# Recognition of a glucose-specific enzyme IIA by a minibinder

The target is the glucose-specific phosphotransferase enzyme IIA component from Actinomycetes. Its site includes a nonpolar patch (P44, V45, F46, I50, M51), histidines H80 and H95, charged E77 and K104, and an N-terminal helix. All structures and binding outcomes here are computed, and none is measured.

Target: MLDLLRKWKRQIVGETHMEPHVAHEALYRPVQGRAVDITEVPDPVFAQKIMGDGFAVLPDEGVFRAPVAGELVLVAETMHAFAIRTDAGAEVLVHIGIDTVGLKGEGFTAHAQAGRWVQAGEPIISCDLRSQEAKVPSMITPVVVTNGDRFTMTGRNLSAANDGAVAVIVSN

Starting binder: MSEKEKKYEEEAKEAFEEGKRILKELGYEVEQDGNSMTVSLKLDGKDLEITVPQEDAIILDKLLNFVMKNQ

Predicted starting complex, target first:
């Protein structure tokens, strides 16, 4: 049983043995909307940073894009989340909405598959935002660094323009 | 339901049941409500209830890592 969790975890965390190098990775919002502090997410697993440090976006549209360049290491089967591993090894999870796993992929469309390199701004998952909003508590979208023991989010600018960096990821 | 969807659901259910077993063995209070479990824990002196939906194995994995790190 732990082998299933370990297999899935390897897809998110990776198995690199390379030494980390110094990184300054600009982190963009994955979707147009208002960037807010992670503590404003109405789910304690995100707000209390159990998933990692981050920010969240209250979306204005339904096109969710890569917030950073890297390998797309996860597209959830229910298309409610995706994760990217940067060249420096930082792992960034985008979790689209709250309780959206329960939609079982209905209303979502994937535009990329795991295993390939993506650029910042590249569409990964889309949905009809108004339709999904009617079915879940919130479409607020956390963006978290899941390997905080190796990487720190800093330089936050929640008022950045839509094409501006919201934060910077640096190596510890 | 497609073969891919059936396999995902079976794997998610297996992970969910194993995660519940592990949390109970570690001494956490776990209540199941339909297709979710709620785990009671303390963080920084606050009582928290963390809800893990059966099909969201991403949340389950991070929660398990979090609680094992704090043992």

Each variant is compared with the parent sequence, the best design up to that point. Substitutions always refer to the 71-residue binder.

## 1. L48Y

Binder L48, in the third strand, rests against target Q48. With tyrosine, predicted affinity is essentially unchanged, and the parent stays. Y48 hydrogen-bonds to Q48 and reaches target P44, but binder D61 loses contact with target W8, which may offset the gain.

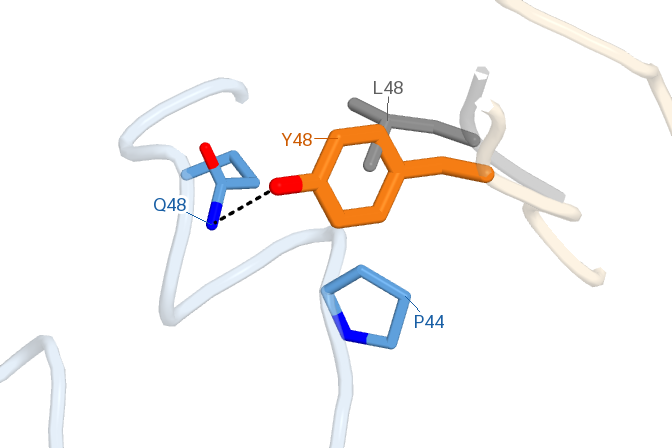
L48Y beside target P44 and Q48, with the old side chain gray, the new one orange and target residues blue. In every panel, a dashed line is a polar contact in that particular model; the discussion ignores those that don't recur across predictions.

## 2. L48Y/K69I

The same tyrosine is paired with a substitution at binder K69, which grazes target D149. The variant ranks level with the parent and is set aside. Y48 again hydrogen-bonds to target Q48, while I69 finds no steady partner, suggesting that the lysine contributes little.

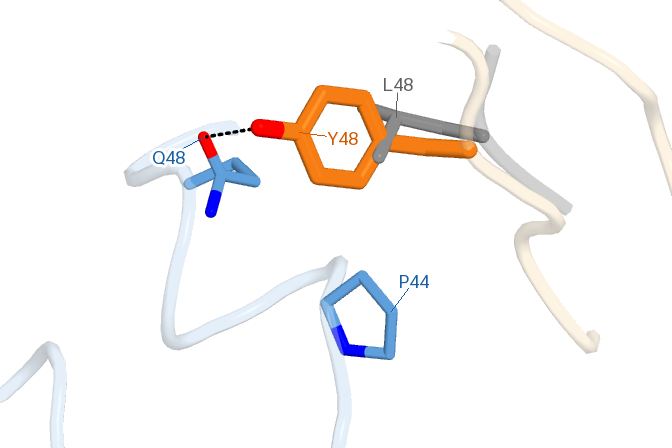
L48Y with target P44 and Q48.

## 3. Y8R

Binder Y8, in the first helix, lies against target E77. Arginine is predicted to destabilize the complex and is not kept. R8 forms a salt bridge with E77, but the pose shifts, and binder E9 and E55 lose their salt bridges to target K104. One new ion pair apparently fails to repay the rearrangement.

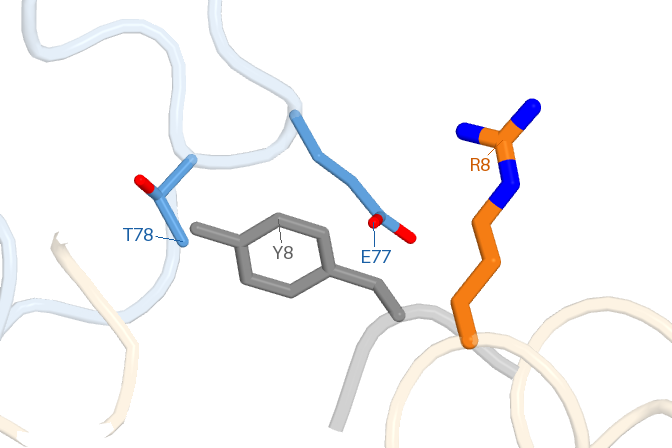
Y8R near target E77 and T78.

## 4. L63P

Binder L63, within the second helix, lightly touches target I50. The proline variant ranks far worse and is discarded. No reliable pose emerges. Proline lacks a backbone NH and probably disrupts this interface helix.

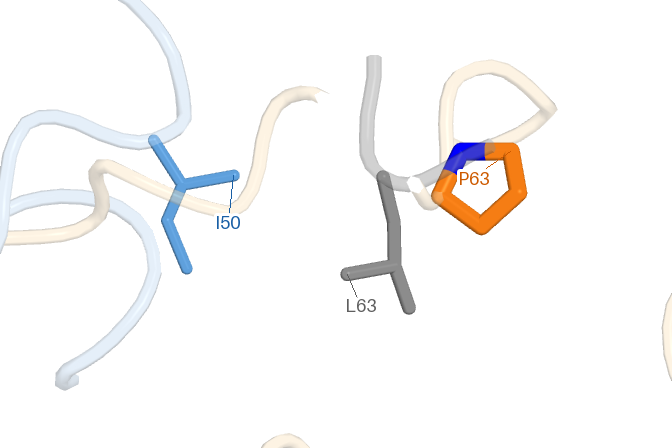
L63P laid onto the parent's pose, near target I50.

## 5. K62Q

Binder K62, also in the second helix, packs against target M51 and hydrogen-bonds to the backbone of target T146. Predicted affinity increases greatly with glutamine, making this variant the parent. Q62 packs against both residues and hydrogen-bonds to the M51 backbone. A neutral amide can donate and accept hydrogen bonds, and likely costs less than a charge to shield from water here.

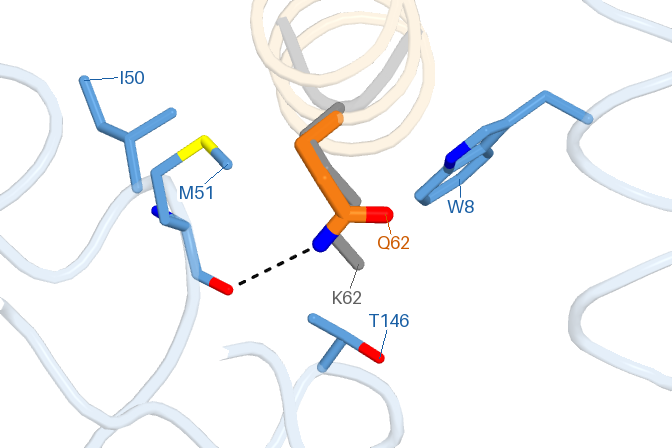
K62Q among target W8, I50, M51 and T146.

## 6. D56E

Binder D56, in the loop before the second helix, hydrogen-bonds to target H80 and H95 and packs against H80 and V101. Predicted binding is stronger with glutamate, which is carried forward. E56 keeps these contacts and adds packing against H95. The extra methylene may let the carboxylate meet the histidines more comfortably.

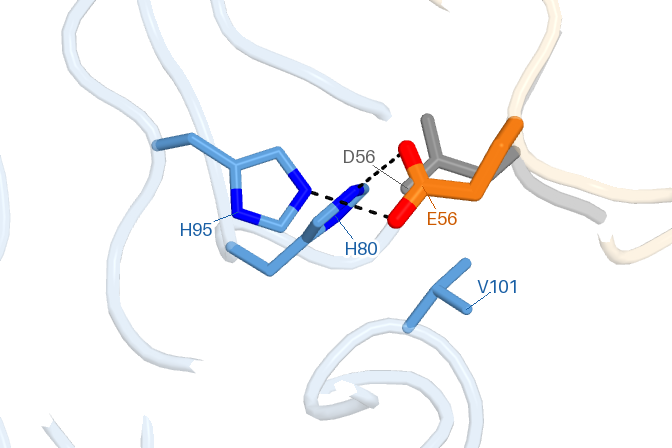
D56E with target H80, H95 and V101.

## 7. E5R/A57P

Binder E5 has no steady target contact, and A57, at the start of the second helix, grazes target L5. The pair comes out ahead in the prediction and enters the parent sequence. R5 only brushes target E77, T78 and K104, and P57 has no steady partner. Binder L63 now packs against target I50, while I59 loses target V45 and F46. Arginine may complement E77, and proline often suits a helix's first turn, but neither substitution can be credited alone.

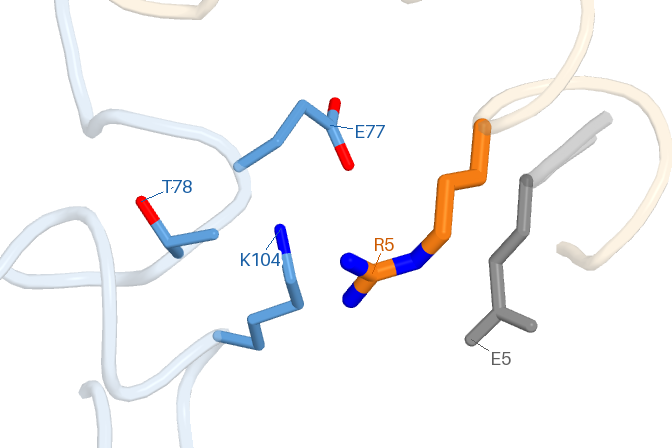
E5R near target E77, T78 and K104.

## 8. Q62Y

In the current parent, binder Q62 packs against target M51 and T146 and hydrogen-bonds to both backbones. Tyrosine makes predicted binding much weaker, so glutamine remains. Y62 preserves the packing but forms neither hydrogen bond, suggesting that bulk cannot replace a well-placed amide.

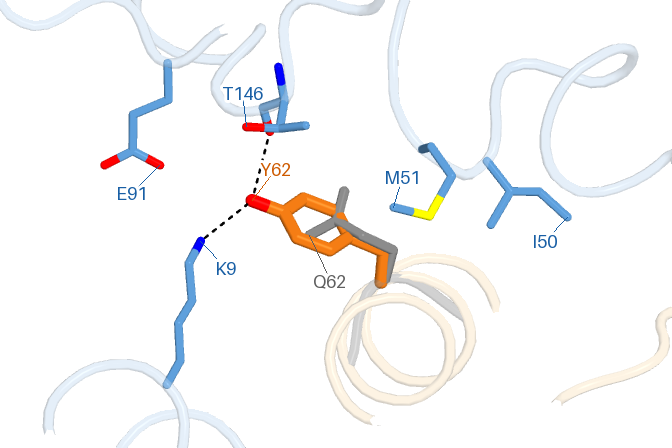
Q62Y among target K9, I50, M51, E91 and T146, with the parent laid onto the variant's pose.

## 9. Y8F/S36K/P53H

Binder Y8 leans on target E77, S36 in the second strand has no steady contact, and P53 in the third packs against target V101. Together the substitutions are predicted to stabilize the complex, and all three are adopted. F8 and H53 keep their predecessors' partners, and K36 grazes target D99. Elsewhere, binder I22 and I59 gain contacts with target M1 and V45, respectively, while E55 and I58 lose V101 and L93. These mixed changes point to no single cause.

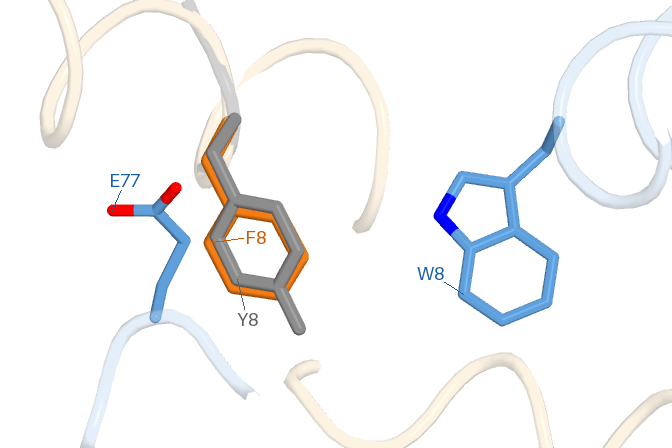
Y8F with target W8 and E77, with the parent laid onto the variant's pose.

## 10. E14M

Binder E14, in the first helix, makes glancing contact with target L4. Methionine leaves predicted affinity about the same and is not retained. M14 engages nothing steadily, and binder contacts with target M1 and W8 lapse, suggesting that these matter little.

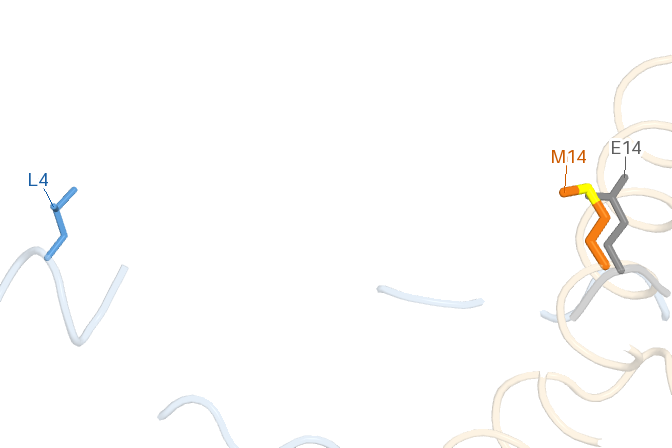
E14M near target L4.

## 11. K4H/R5Y/E49L

Binder K4 grazes target E77, R5 grazes E77, T78 and K104, and E49 grazes P44. The variant comes out even in the prediction, leaving the parent in place. H4 hydrogen-bonds to E77, Y5 packs against E77 and T78, and L49 remains marginal. The added contacts may be too exposed to help.

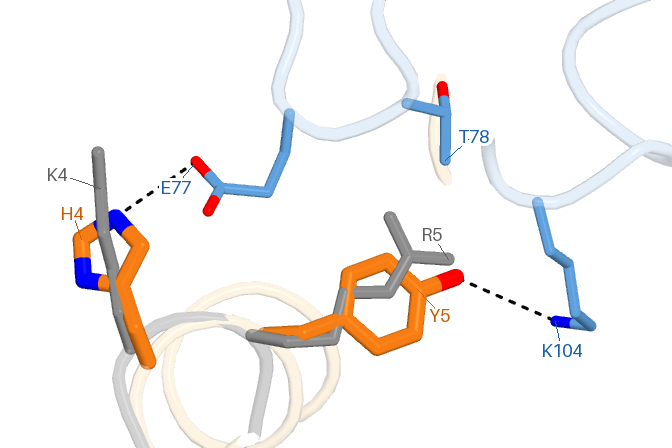
R5Y and K4H near target E77, T78 and K104.

## 12. L63E

Binder L63 now sits against target I50. Predicted affinity decreases sharply with glutamate, and leucine stays. The prediction yields no dependable pose. A charge in this nonpolar setting plausibly disturbs the interface or the binder's own packing.

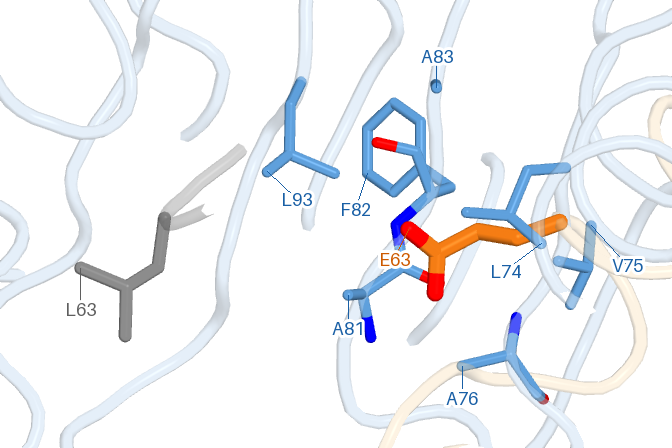
L63E laid onto the parent's pose, with target L74, V75, A76, A81, F82, A83 and L93.

## 13. E11R/E56N/Q62N

Binder E11 brushes target Q11, E56 hydrogen-bonds to target H80 and H95, and Q62 to the backbones of target M51 and T146. The combination comes out behind in the prediction and is dropped. R11 stays peripheral, and N56 keeps both histidine bonds without the charge. N62 loses both backbone bonds, perhaps because it is too short. That loss is a plausible cause, though it is not isolated.

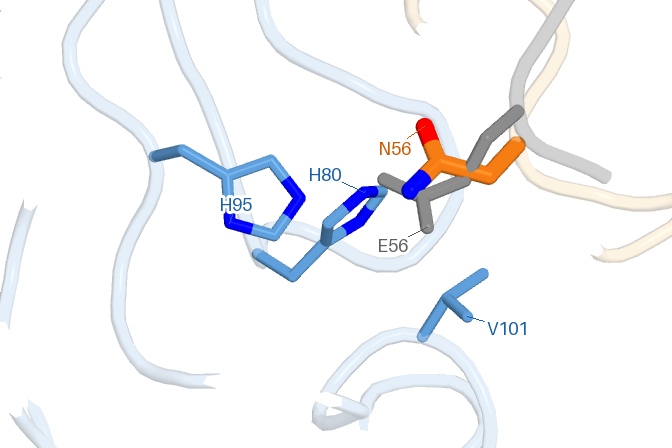
E56N with target H80, H95 and V101.

## 14. K4E

Binder K4 only skims target E77. Reversing its charge makes no appreciable difference to predicted binding, and the parent stands. E4 is equally marginal, so solvent probably screens any repulsion.

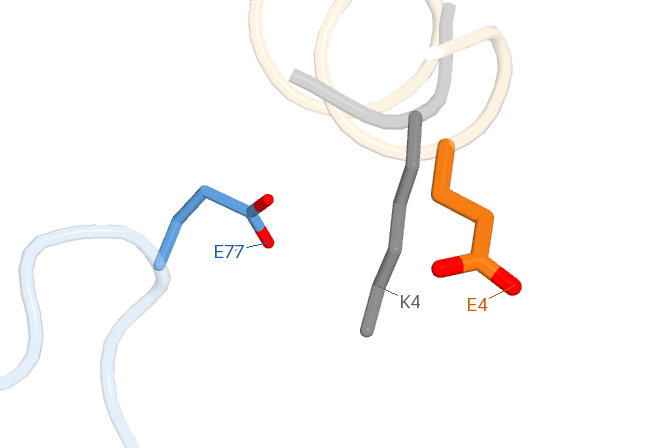
K4E near target E77.

## 15. E56D/I59V

Binder E56 engages target H80, H95 and V101, while I59, in the second helix, packs against target V45 and M51. This variant ranks worse and is not kept. D56 retains both hydrogen bonds but loses packing against H80, and V59 keeps the same partners. The result agrees with the preference for glutamate in variant 6, although the smaller valine may also contribute.

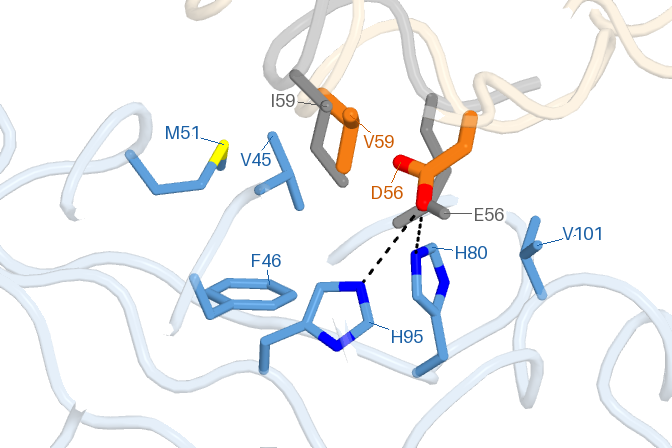
E56D and I59V with target V45, F46, M51, H80, H95 and V101.

## The resulting design

The best design is variant 9, which carries E5R/Y8F/S36K/P53H/D56E/A57P/K62Q. It ranks far better than the starting binder, with a confidently predicted interface.

Final binder: MSEKRKKFEEEAKEAFEEGKRILKELGYEVEQDGNKMTVSLKLDGKDLEITVHQEEPIILDQLLNFVMKNQ

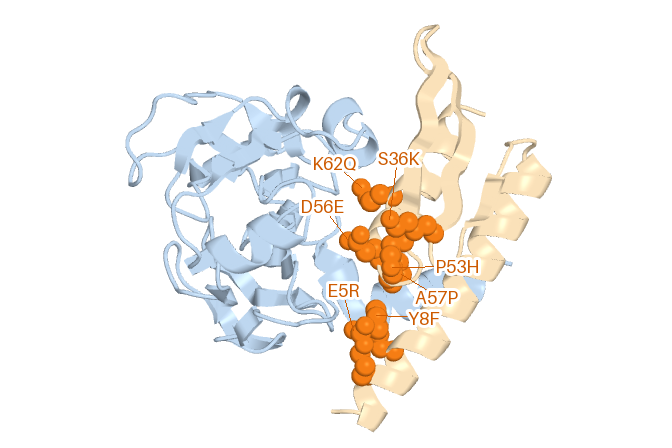
The final complex, with the target pale blue, the binder pale orange and side chains that differ from the start as orange spheres.

## What the target favors

The predictions favor two polar anchors. Glutamine at binder position 62 reaches the backbones of target M51 and T146 and does much better than lysine or tyrosine. Glutamate at position 56 bridges target H80 and H95 and is preferred to aspartate.

Around them, binder I50, I59, L63 and F66 cover the nonpolar patch of target P44, V45, I50 and M51. Of these, only position 63 is varied alone, and it tolerates neither proline nor glutamate. An aromatic ring at position 8 suits target E77 better than arginine, whose pose sacrifices salt bridges to target K104.

The substitutions tried at binder positions 4, 14, 48, 49 and 69 change predicted affinity little. The predictions favor preserving the anchors and the second helix over adding contacts at the rim.